# Nanobody substitutions against a Devosia rhodanese-like protein

The target is a rhodanese-like domain-containing protein from Devosia sp.

Target sequence: MTDLMLPLGEFVAHPDRYVLIDVRDESEFSEQHIAGAIHRPLSMLAAETLRIPDDKLPVAVCGKGGGRSAEAAARLRIAGLHGALWLERGTAGWYQARQGI

Starting nanobody, numbered sequentially along the chain: QVQLQESGGGLVQPGGSLRLSCAASGRTSLLDTMGWFRQAPGKGREFVASILWVVSYTDYTDSVKGRFTISRDNAKNTMYLQMNNLKPEDTATYYCARAGPNGNWTVVESYVHWGQGTQVTVSS

Predicted starting complex, target first:
């Protein structure tokens, strides 16, 4: 399987290991997003515009996971960020996990 | 500093199996990529297999696909290489190595910490 999914539990437990890149549209991002995420709509995603610390992994995020975020992670890997992942269940999953403990 | 120690090498007949281990000590990170490389006499180190530790994503050089399996045991901070159906051309010193995040996992230059090597000899 070539699916590079970061388990949501890992992100929740260790958020400081990752740099989130929210690849949804502006209206989606403005309505709700994970605090600290860098906003780069998928159509405007370019690896050279990202500042990823050497000790962190870039993690693409969309609404529910997969889809736009999986495509974004693949593009980032091709562009030289070989550790790029995407977040299980996306933004919706993260907020659900905060509410449900 | 990270220290890597390989074990499990030895002499085996063609078709046999060996399991290599790489125990890591010192400061390690779940964000690391760990890899196995091998070096036959007179040749450079060649990529064998890698694993991105945090999500267990693996990659293999073509000549070992289907025969070798890289894995990890996070509790023991140990990486493994299960080598099945060994062939004389697999004879080499095998090294484990650690690269930081986002390096090209198949490239020797991306790996910054190396073990001392373990010898695998497949006699025909």
């Amino acid at each position: 399987m070539t699916d590079l999914m970061l388990p949501l539990g890992e992100f929740v437990a260790h958020p400081d290991r990752y740099v989130l890149i929210d690849v949804r549209d502006e209206s989606e991002f403005s309505e709700q997003h994970i605090a600290g995420a860098i906003h780069r709509p998928l159509s405007m995603l370019a690896a050279e515009t990202l500042r990823i610390p050497d000790d962190k992994l870039p993690v693409a995020v969309c609404g529910k996971g997969g889809g736009r975020s999986a495509e974004a992670a693949a593009r980032l890997r091709i562009a030289g960020l070989h550790g790029a992942l995407w977040l299980e269940r996306g933004t919706a999953g993260w907020y659900q996990a905060r509410q449900g403990i | 500093q990270v220290q890597l120690q390989e074990s499990g090498g030895g002499l085996v007949q063609p078709g046999g199996s060996l399991r290599l281990s790489c125990a890591a000590s010192g400061r390690t990170s779940l964000l690391d990529t760990m890899g196995w490389f091998r070096q036959a006499p007179g040749k450079g180190r060649e990529f064998v297999a890698s694993i991105l530790w945090v999500v267990s994503y693996t990659d293999y050089t073509d000549s070992v696909k289907g025969r070798f399996t890289i894995s990890r045991d996070n509790a023991k901070n140990t990486m493994y290489l299960q080598m099945n159906n060994l062939k004389p051309e697999d004879t080499a010193t095998y090294y484990c190595a650690r690269a930081g995040p986002n390096g090209n996992w198949t490239v020797v230059e991306s790996y910054v910490h190396w073990g001392q090597g373990t010898q695998v000899t497949v006699s025909s």

All structures and binding outcomes here are computed rather than measured.

## Step 1: Histidine in place of Val55

Histidine in place of Val55, in CDR2, leaves the binder's predicted hold on the target looser than at the start. Valine rests against the target's Leu6 and Leu85, while the variant cannot be placed reliably. A larger, polar ring probably suits these leucines poorly, and valine stays.

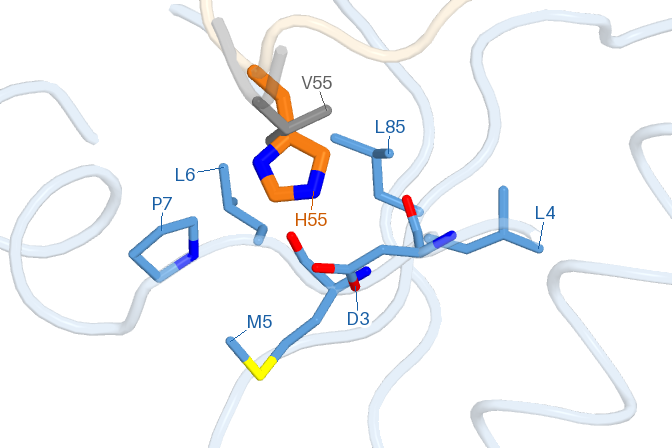
Histidine (orange) in place of Val55 (gray), with target residues in blue, including Leu6 and Leu85. Throughout, dashed lines are the polar contacts of just the one model drawn; the discussion ignores those that don't recur across predictions.

## Step 2: Histidine in place of Leu30, asparagine in place of Tyr57

The modelled interaction is essentially unaffected by histidine in place of Leu30 together with asparagine in place of Tyr57. In CDR1, either residue at position 30 only grazes the target's Arg17. In CDR2, asparagine trades tyrosine's packing against target Leu4 for faint contacts with Asp3, Leu4 and Arg77. Neither substitution is kept.

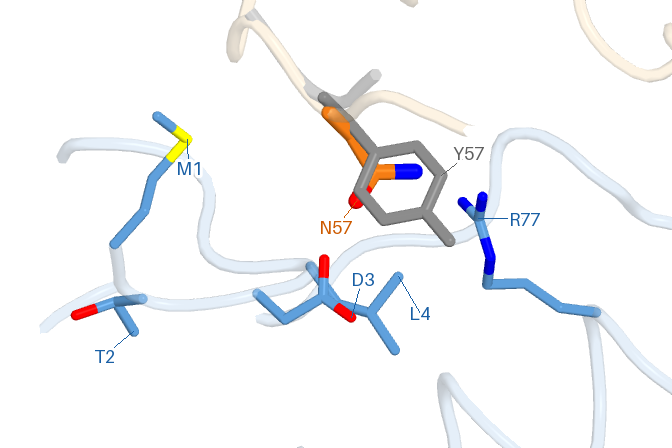
Asparagine in place of Tyr57, with target Asp3, Leu4 and Arg77.

## Step 3: Isoleucine in place of Leu52

Think of isoleucine in place of Leu52 as a downgrade to predicted binding. This CDR2 leucine only brushes the target's Gly83 and Leu85, and the variant has no dependable bound model, so the contacts do not explain the loss. Leucine stays.

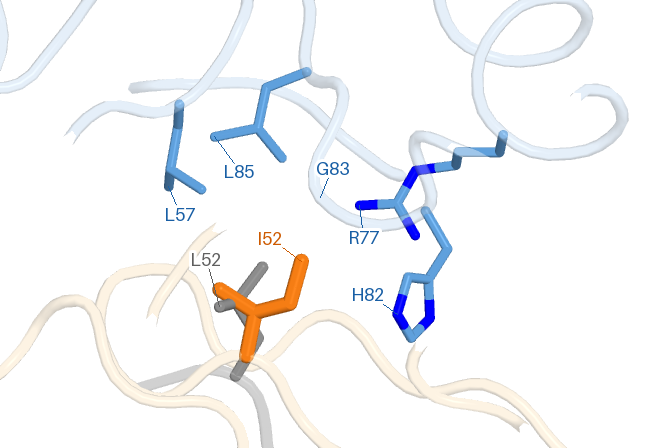
Isoleucine in place of Leu52, with target Gly83 and Leu85.

## Step 4: Phenylalanine in place of Val54

Phenylalanine in place of Val54 loosens the predicted hold and is dropped. The CDR2 valine lies against Glu10, in a target helix. The aromatic ring may be too bulky there, though its position is uncertain.

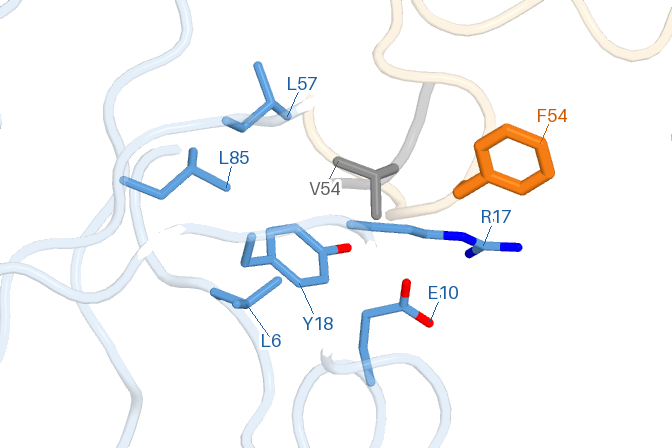
Phenylalanine in place of Val54, with target Leu6, Glu10 and Tyr18.

## Step 5: Serine in place of Tyr57

The computed interaction is about the same with serine in place of Tyr57. Ring packing against the target's Leu4 gives way to a hydrogen bond with the backbone of its Asp3. One contact may compensate for the other, and tyrosine is retained.

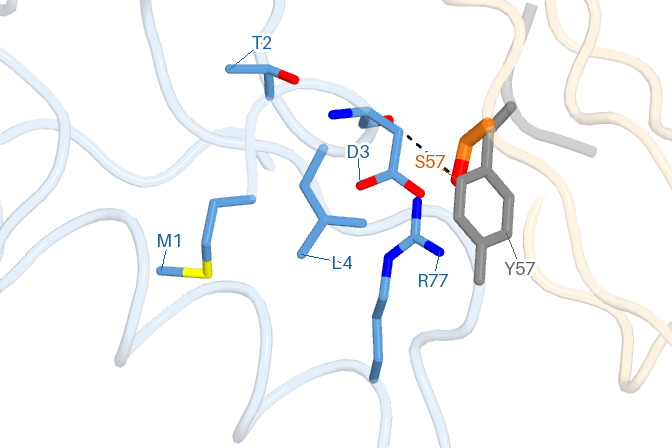
Serine in place of Tyr57, with target Asp3 and Leu4.

## Step 6: Proline in place of Leu52

Proline in place of Leu52 counts as a predicted downgrade and is discarded. Leucine lightly touches the target's Gly83 and Leu85, whereas the variant's binding geometry is unresolved. Since isoleucine also loses ground, leucine's shape may matter for supporting CDR2 itself.

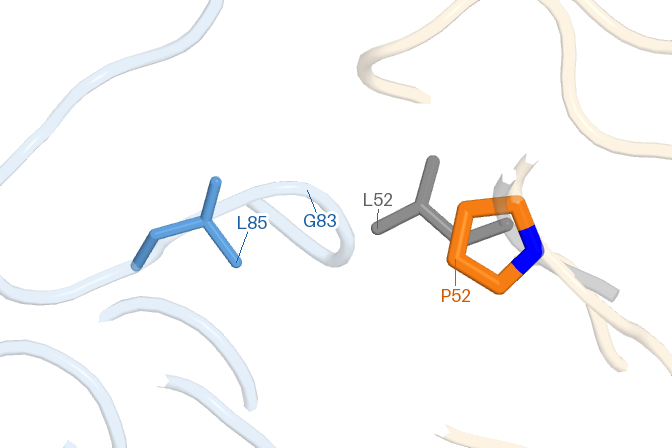
Proline in place of Leu52, with target Gly83 and Leu85.

## Step 7: Glycine in place of Val54

Glycine in place of Val54 leaves the expected hold looser. It removes the side chain that meets target Glu10, and no trustworthy arrangement emerges. With both a larger and a smaller residue faring worse, valine seems well sized for the site, and it stays.

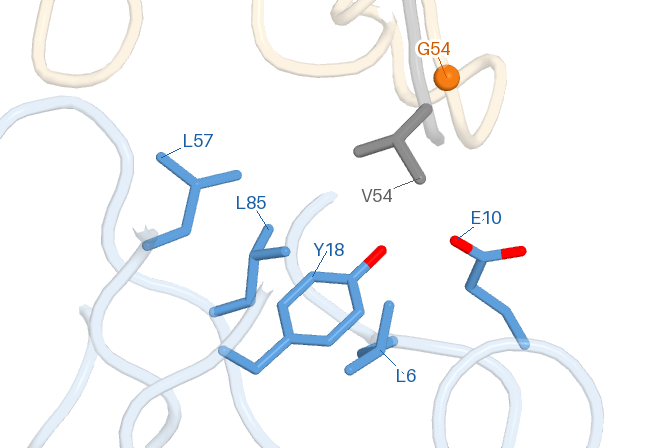
Glycine in place of Val54, with target Leu6, Glu10 and Tyr18.

## Step 8: Arginine in place of Tyr57

The predicted interaction hardly changes with arginine in place of Tyr57. Packing shifts from the target's Leu4 to its Asp3 and Arg77, and the binder's Trp105 also gains contact with Arg77. Repulsion between the two nearby arginines may cancel any benefit. The substitution is not kept.

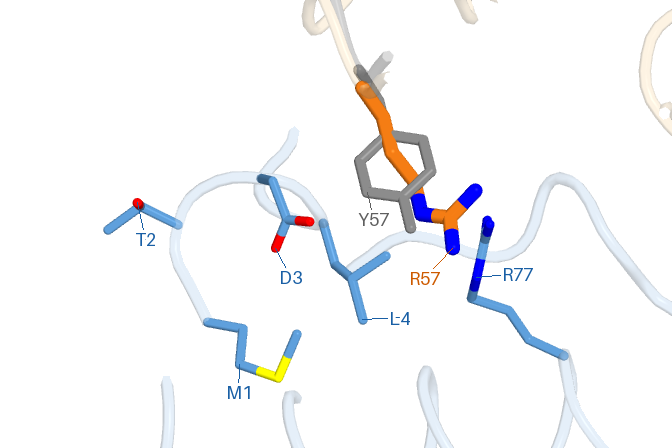
Arginine in place of Tyr57, with target Asp3, Leu4 and Arg77.

## Step 9: Serine in place of Asn104

Think of serine in place of Asn104 as a downgrade to computed binding. This CDR3 asparagine sits against His82, in a target loop. Serine may be too short to do the same, but the model is too uncertain to show it. Asparagine stays.

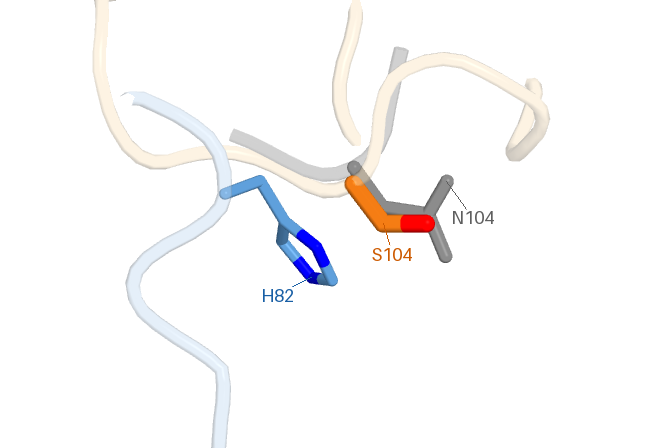
Serine in place of Asn104, with target His82.

## Step 10: Serine in place of Pro101

Serine in place of Pro101 leaves the predicted hold roughly as it was. The CDR3 proline presses against the target's Asp55 and Leu57. The variant cannot be positioned with confidence, so this apparent tolerance is unexplained, and proline is retained.

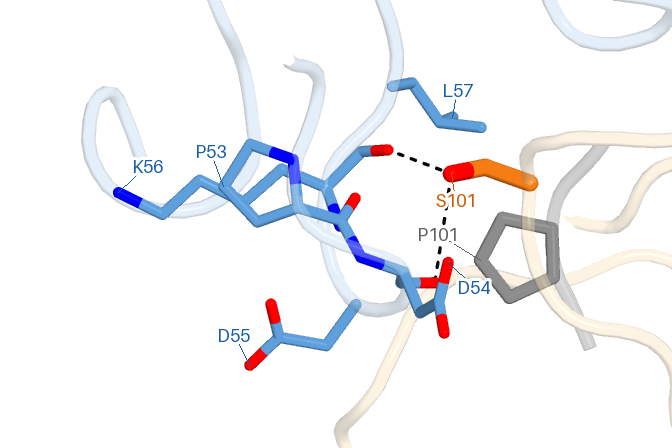
Serine in place of Pro101, with target Asp55, Lys56 and Leu57.

## Step 11: Glutamine in place of Leu31

The modelled interaction suffers with glutamine in place of Leu31. The CDR1 leucine nestles among the target's Arg17, Tyr18 and Leu57, whose carbon-rich surfaces probably suit a hydrophobic side chain better than an amide. The variant yields no reliable contacts to compare and is dropped.

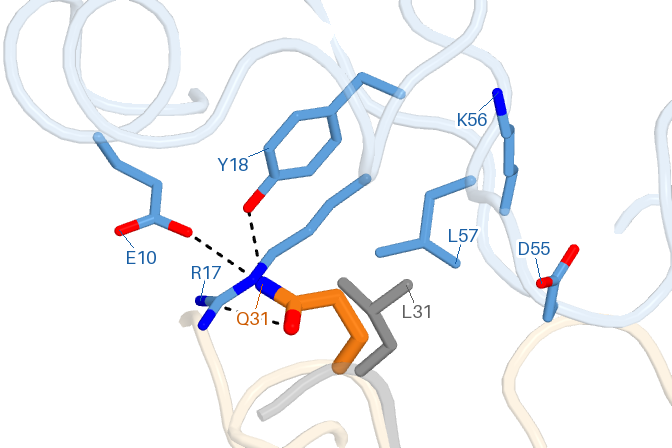
Glutamine in place of Leu31, with target Arg17, Tyr18 and Leu57.

## Step 12: Alanine in place of Leu31, phenylalanine in place of Asn104

Alanine in place of Leu31 with phenylalanine in place of Asn104 amounts to a predicted downgrade. The first shrinks the side chain facing target Arg17, Tyr18 and Leu57, and the second enlarges the one facing target His82. The bound arrangement is unclear, and either change could be responsible. The starting sequence remains the best design so far.

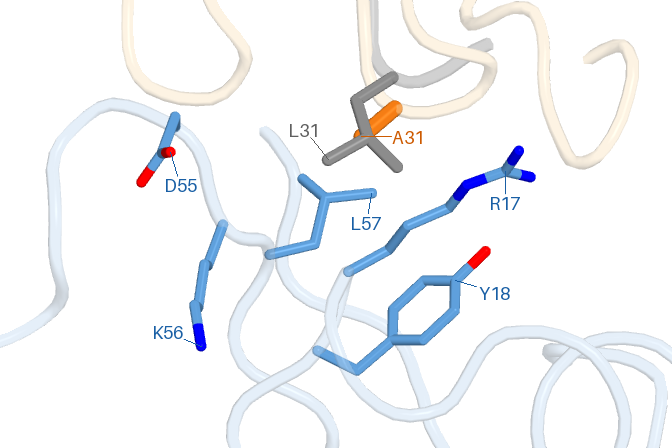
Alanine in place of Leu31, with target Arg17, Tyr18 and Leu57.

## Step 13: Proline in place of Leu30

Proline in place of Leu30 makes the predicted hold far tighter. Both residues merely skim the target's Arg17, so direct contact does not account for the gain. Proline restricts the backbone and may steady CDR1 in a shape suited to binding, which leucine and the earlier histidine would not do. It is carried forward.

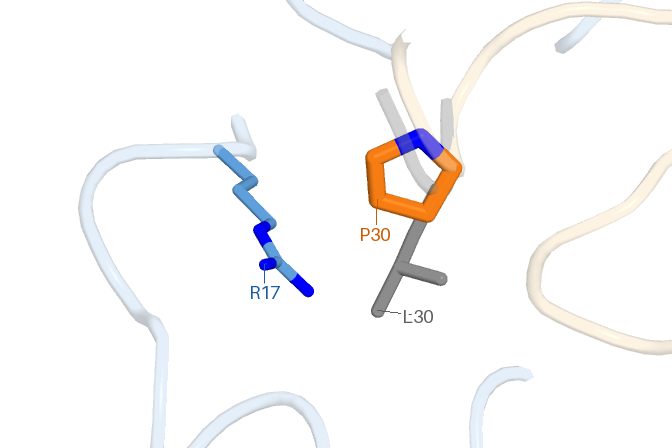
Proline in place of Leu30, with target Arg17.

## Step 14: Lysine in place of Thr106

The computed interaction benefits from lysine in place of Thr106. Neither residue at this CDR3 position keeps a steady contact with the target. The added positive charge or a change in loop preference could contribute, but the cause is unknown. Lysine joins Pro30 in the best design so far.

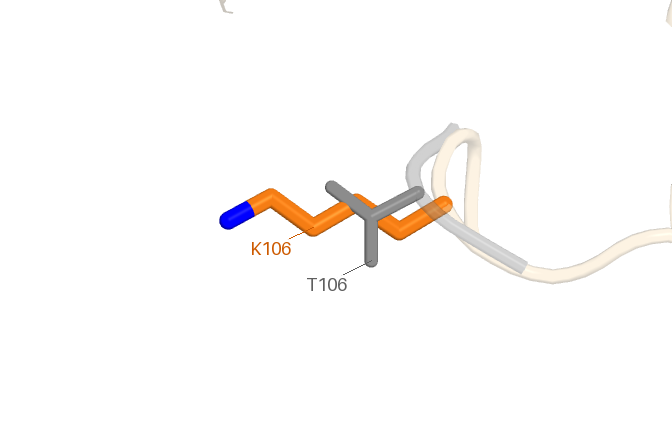
Lysine in place of Thr106, with no target residue close enough to draw.

## Step 15: Proline in place of Asn104

Think of proline in place of Asn104 as a downgrade to modelled binding. Proline still meets target His82, and the binder's Trp105 gains packing against target Gly83. However, the binder's Asn102 loses hydrogen bonds to the target backbone at His82 and Gly83, and its Pro101 loses contact with target Asp55. Proline probably bends CDR3 out of register, and it is not kept.

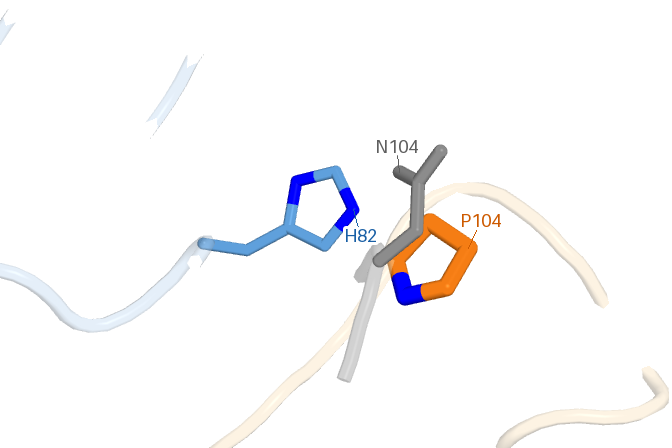
Proline in place of Asn104, with target His82.

## Step 16: Valine in place of Leu31

Valine in place of Leu31 leaves the predicted hold about level with the best design so far. In that design, leucine reaches the target's Lys56 as well as Arg17, Tyr18 and Leu57. Valine keeps all but Lys56, while the binder's Pro101 picks up target Asp54 and Lys56. A shorter hydrophobic side chain seems sufficient, but is not adopted at this step.

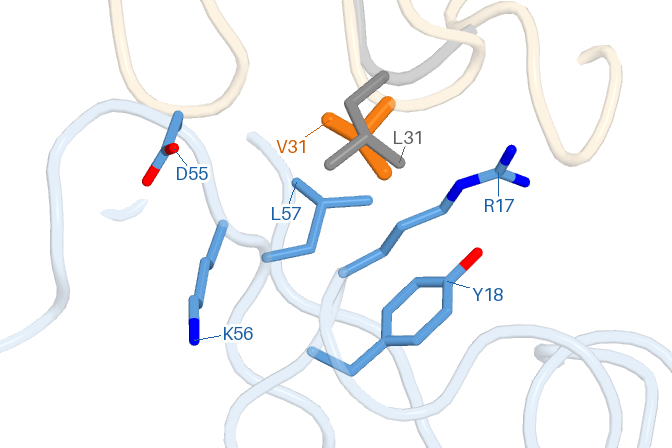
Valine in place of Leu31, with target Arg17, Tyr18, Lys56 and Leu57.

## Step 17: Arginine in place of Gly103

The predicted interaction benefits from arginine in place of Gly103, which is carried forward. This CDR3 position has only glancing contact with target His82 before and after, leaving the gain unexplained. Replacing glycine may reduce loop flexibility, or the charge may help at a distance.

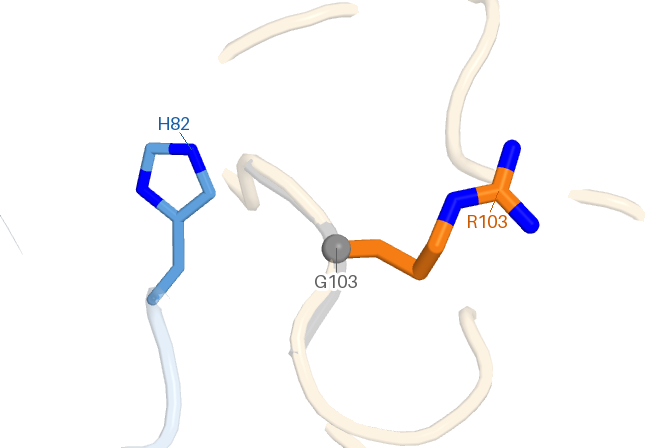
Arginine in place of Gly103, with target His82.

## Step 18: Proline in place of Arg103

Proline in place of Arg103 is a large downgrade to expected binding. The marginal contact with target His82 persists and offers no explanation. Proline removes both the charge and a backbone NH, and may force an awkward turn beside the binder's Asn102. Arginine stays.

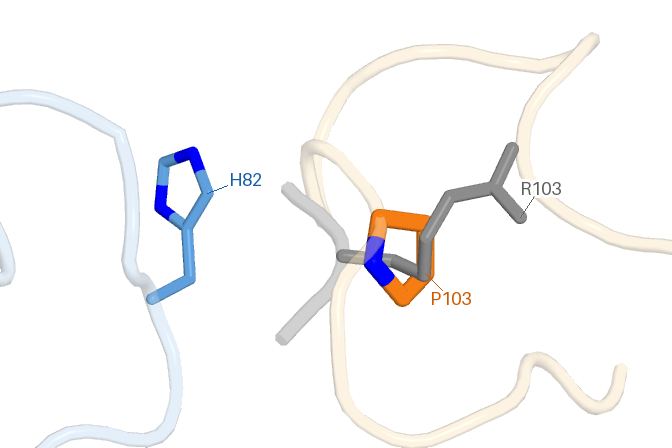
Proline in place of Arg103, with target His82.

## Step 19: Valine in place of Leu31, histidine in place of Tyr57

Valine in place of Leu31 together with histidine in place of Tyr57 tightens the predicted hold, and both are kept. Valine retains the target's Arg17, Tyr18 and Leu57 but gives up Lys56, which the binder's Pro101 now contacts. Tyrosine at this stage lies against target Asp3 and Leu4, whereas histidine hydrogen-bonds to Asp3 while still packing against Leu4.

Valine's earlier neutral result suggests a role for that bond. However, that step lacks Arg103 in the binder and histidine is never tested alone, so the credit belongs to the pair.

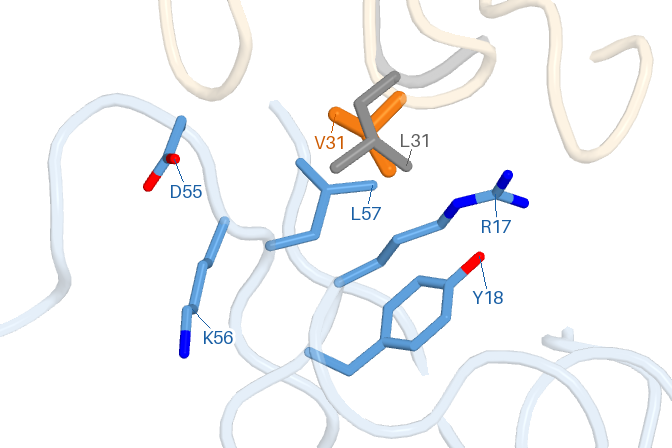
Valine in place of Leu31, with target Arg17, Tyr18, Lys56 and Leu57.

## The combined substitutions

The best design overall carries Pro30, Val31, His57, Arg103 and Lys106. It is predicted to bind far better than the starting nanobody, and its interface is modelled with confidence.

Final sequence: QVQLQESGGGLVQPGGSLRLSCAASGRTSPVDTMGWFRQAPGKGREFVASILWVVSHTDYTDSVKGRFTISRDNAKNTMYLQMNNLKPEDTATYYCARAGPNRNWKVVESYVHWGQGTQVTVSS

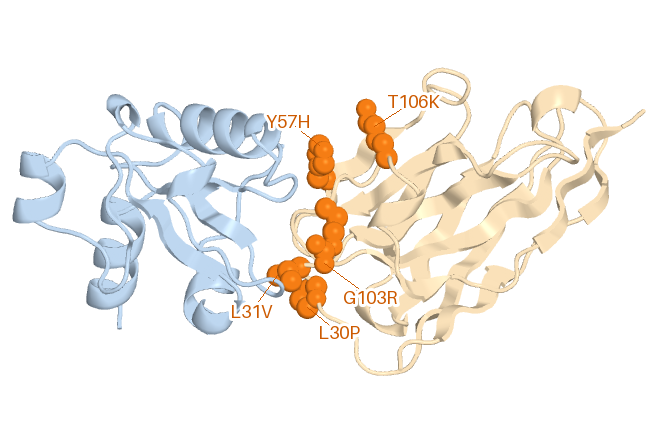
The final complex, with the target pale blue, the binder pale orange and side chains that differ from the start as orange spheres.

## What this target wants from a binder

In CDR1, the predictions favor proline at position 30, which rests against target Arg17 in the final model, and leucine or valine at 31 against target Arg17, Tyr18 and Leu57. In CDR2, they favor keeping Leu52 and the compact valines at 54 and 55, the first facing target Glu10 and the second target Leu6 and Leu85. Position 57 accepts varied side chains, with histidine offering both packing and a hydrogen bond near the target's N terminus.

In CDR3, the favored design sets Pro101 against the target loop from Asp55 to Leu57. The binder's Asn102 hydrogen-bonds to the target backbone at Lys56 and Gly83, while its Asn104 and Trp105 lie against target His82. Asn102 and Trp105 are never varied, so their importance is inferred from contacts alone. Arginine at 103 and lysine at 106 improve predicted binding despite little or no direct contact.

The predictions argue against glutamine at binder position 31, isoleucine or proline at 52, glycine or phenylalanine at 54, histidine at 55 and serine at 104. Proline's value depends on its site: it is strongly favored at 30, but disfavored at 104 and especially at 103.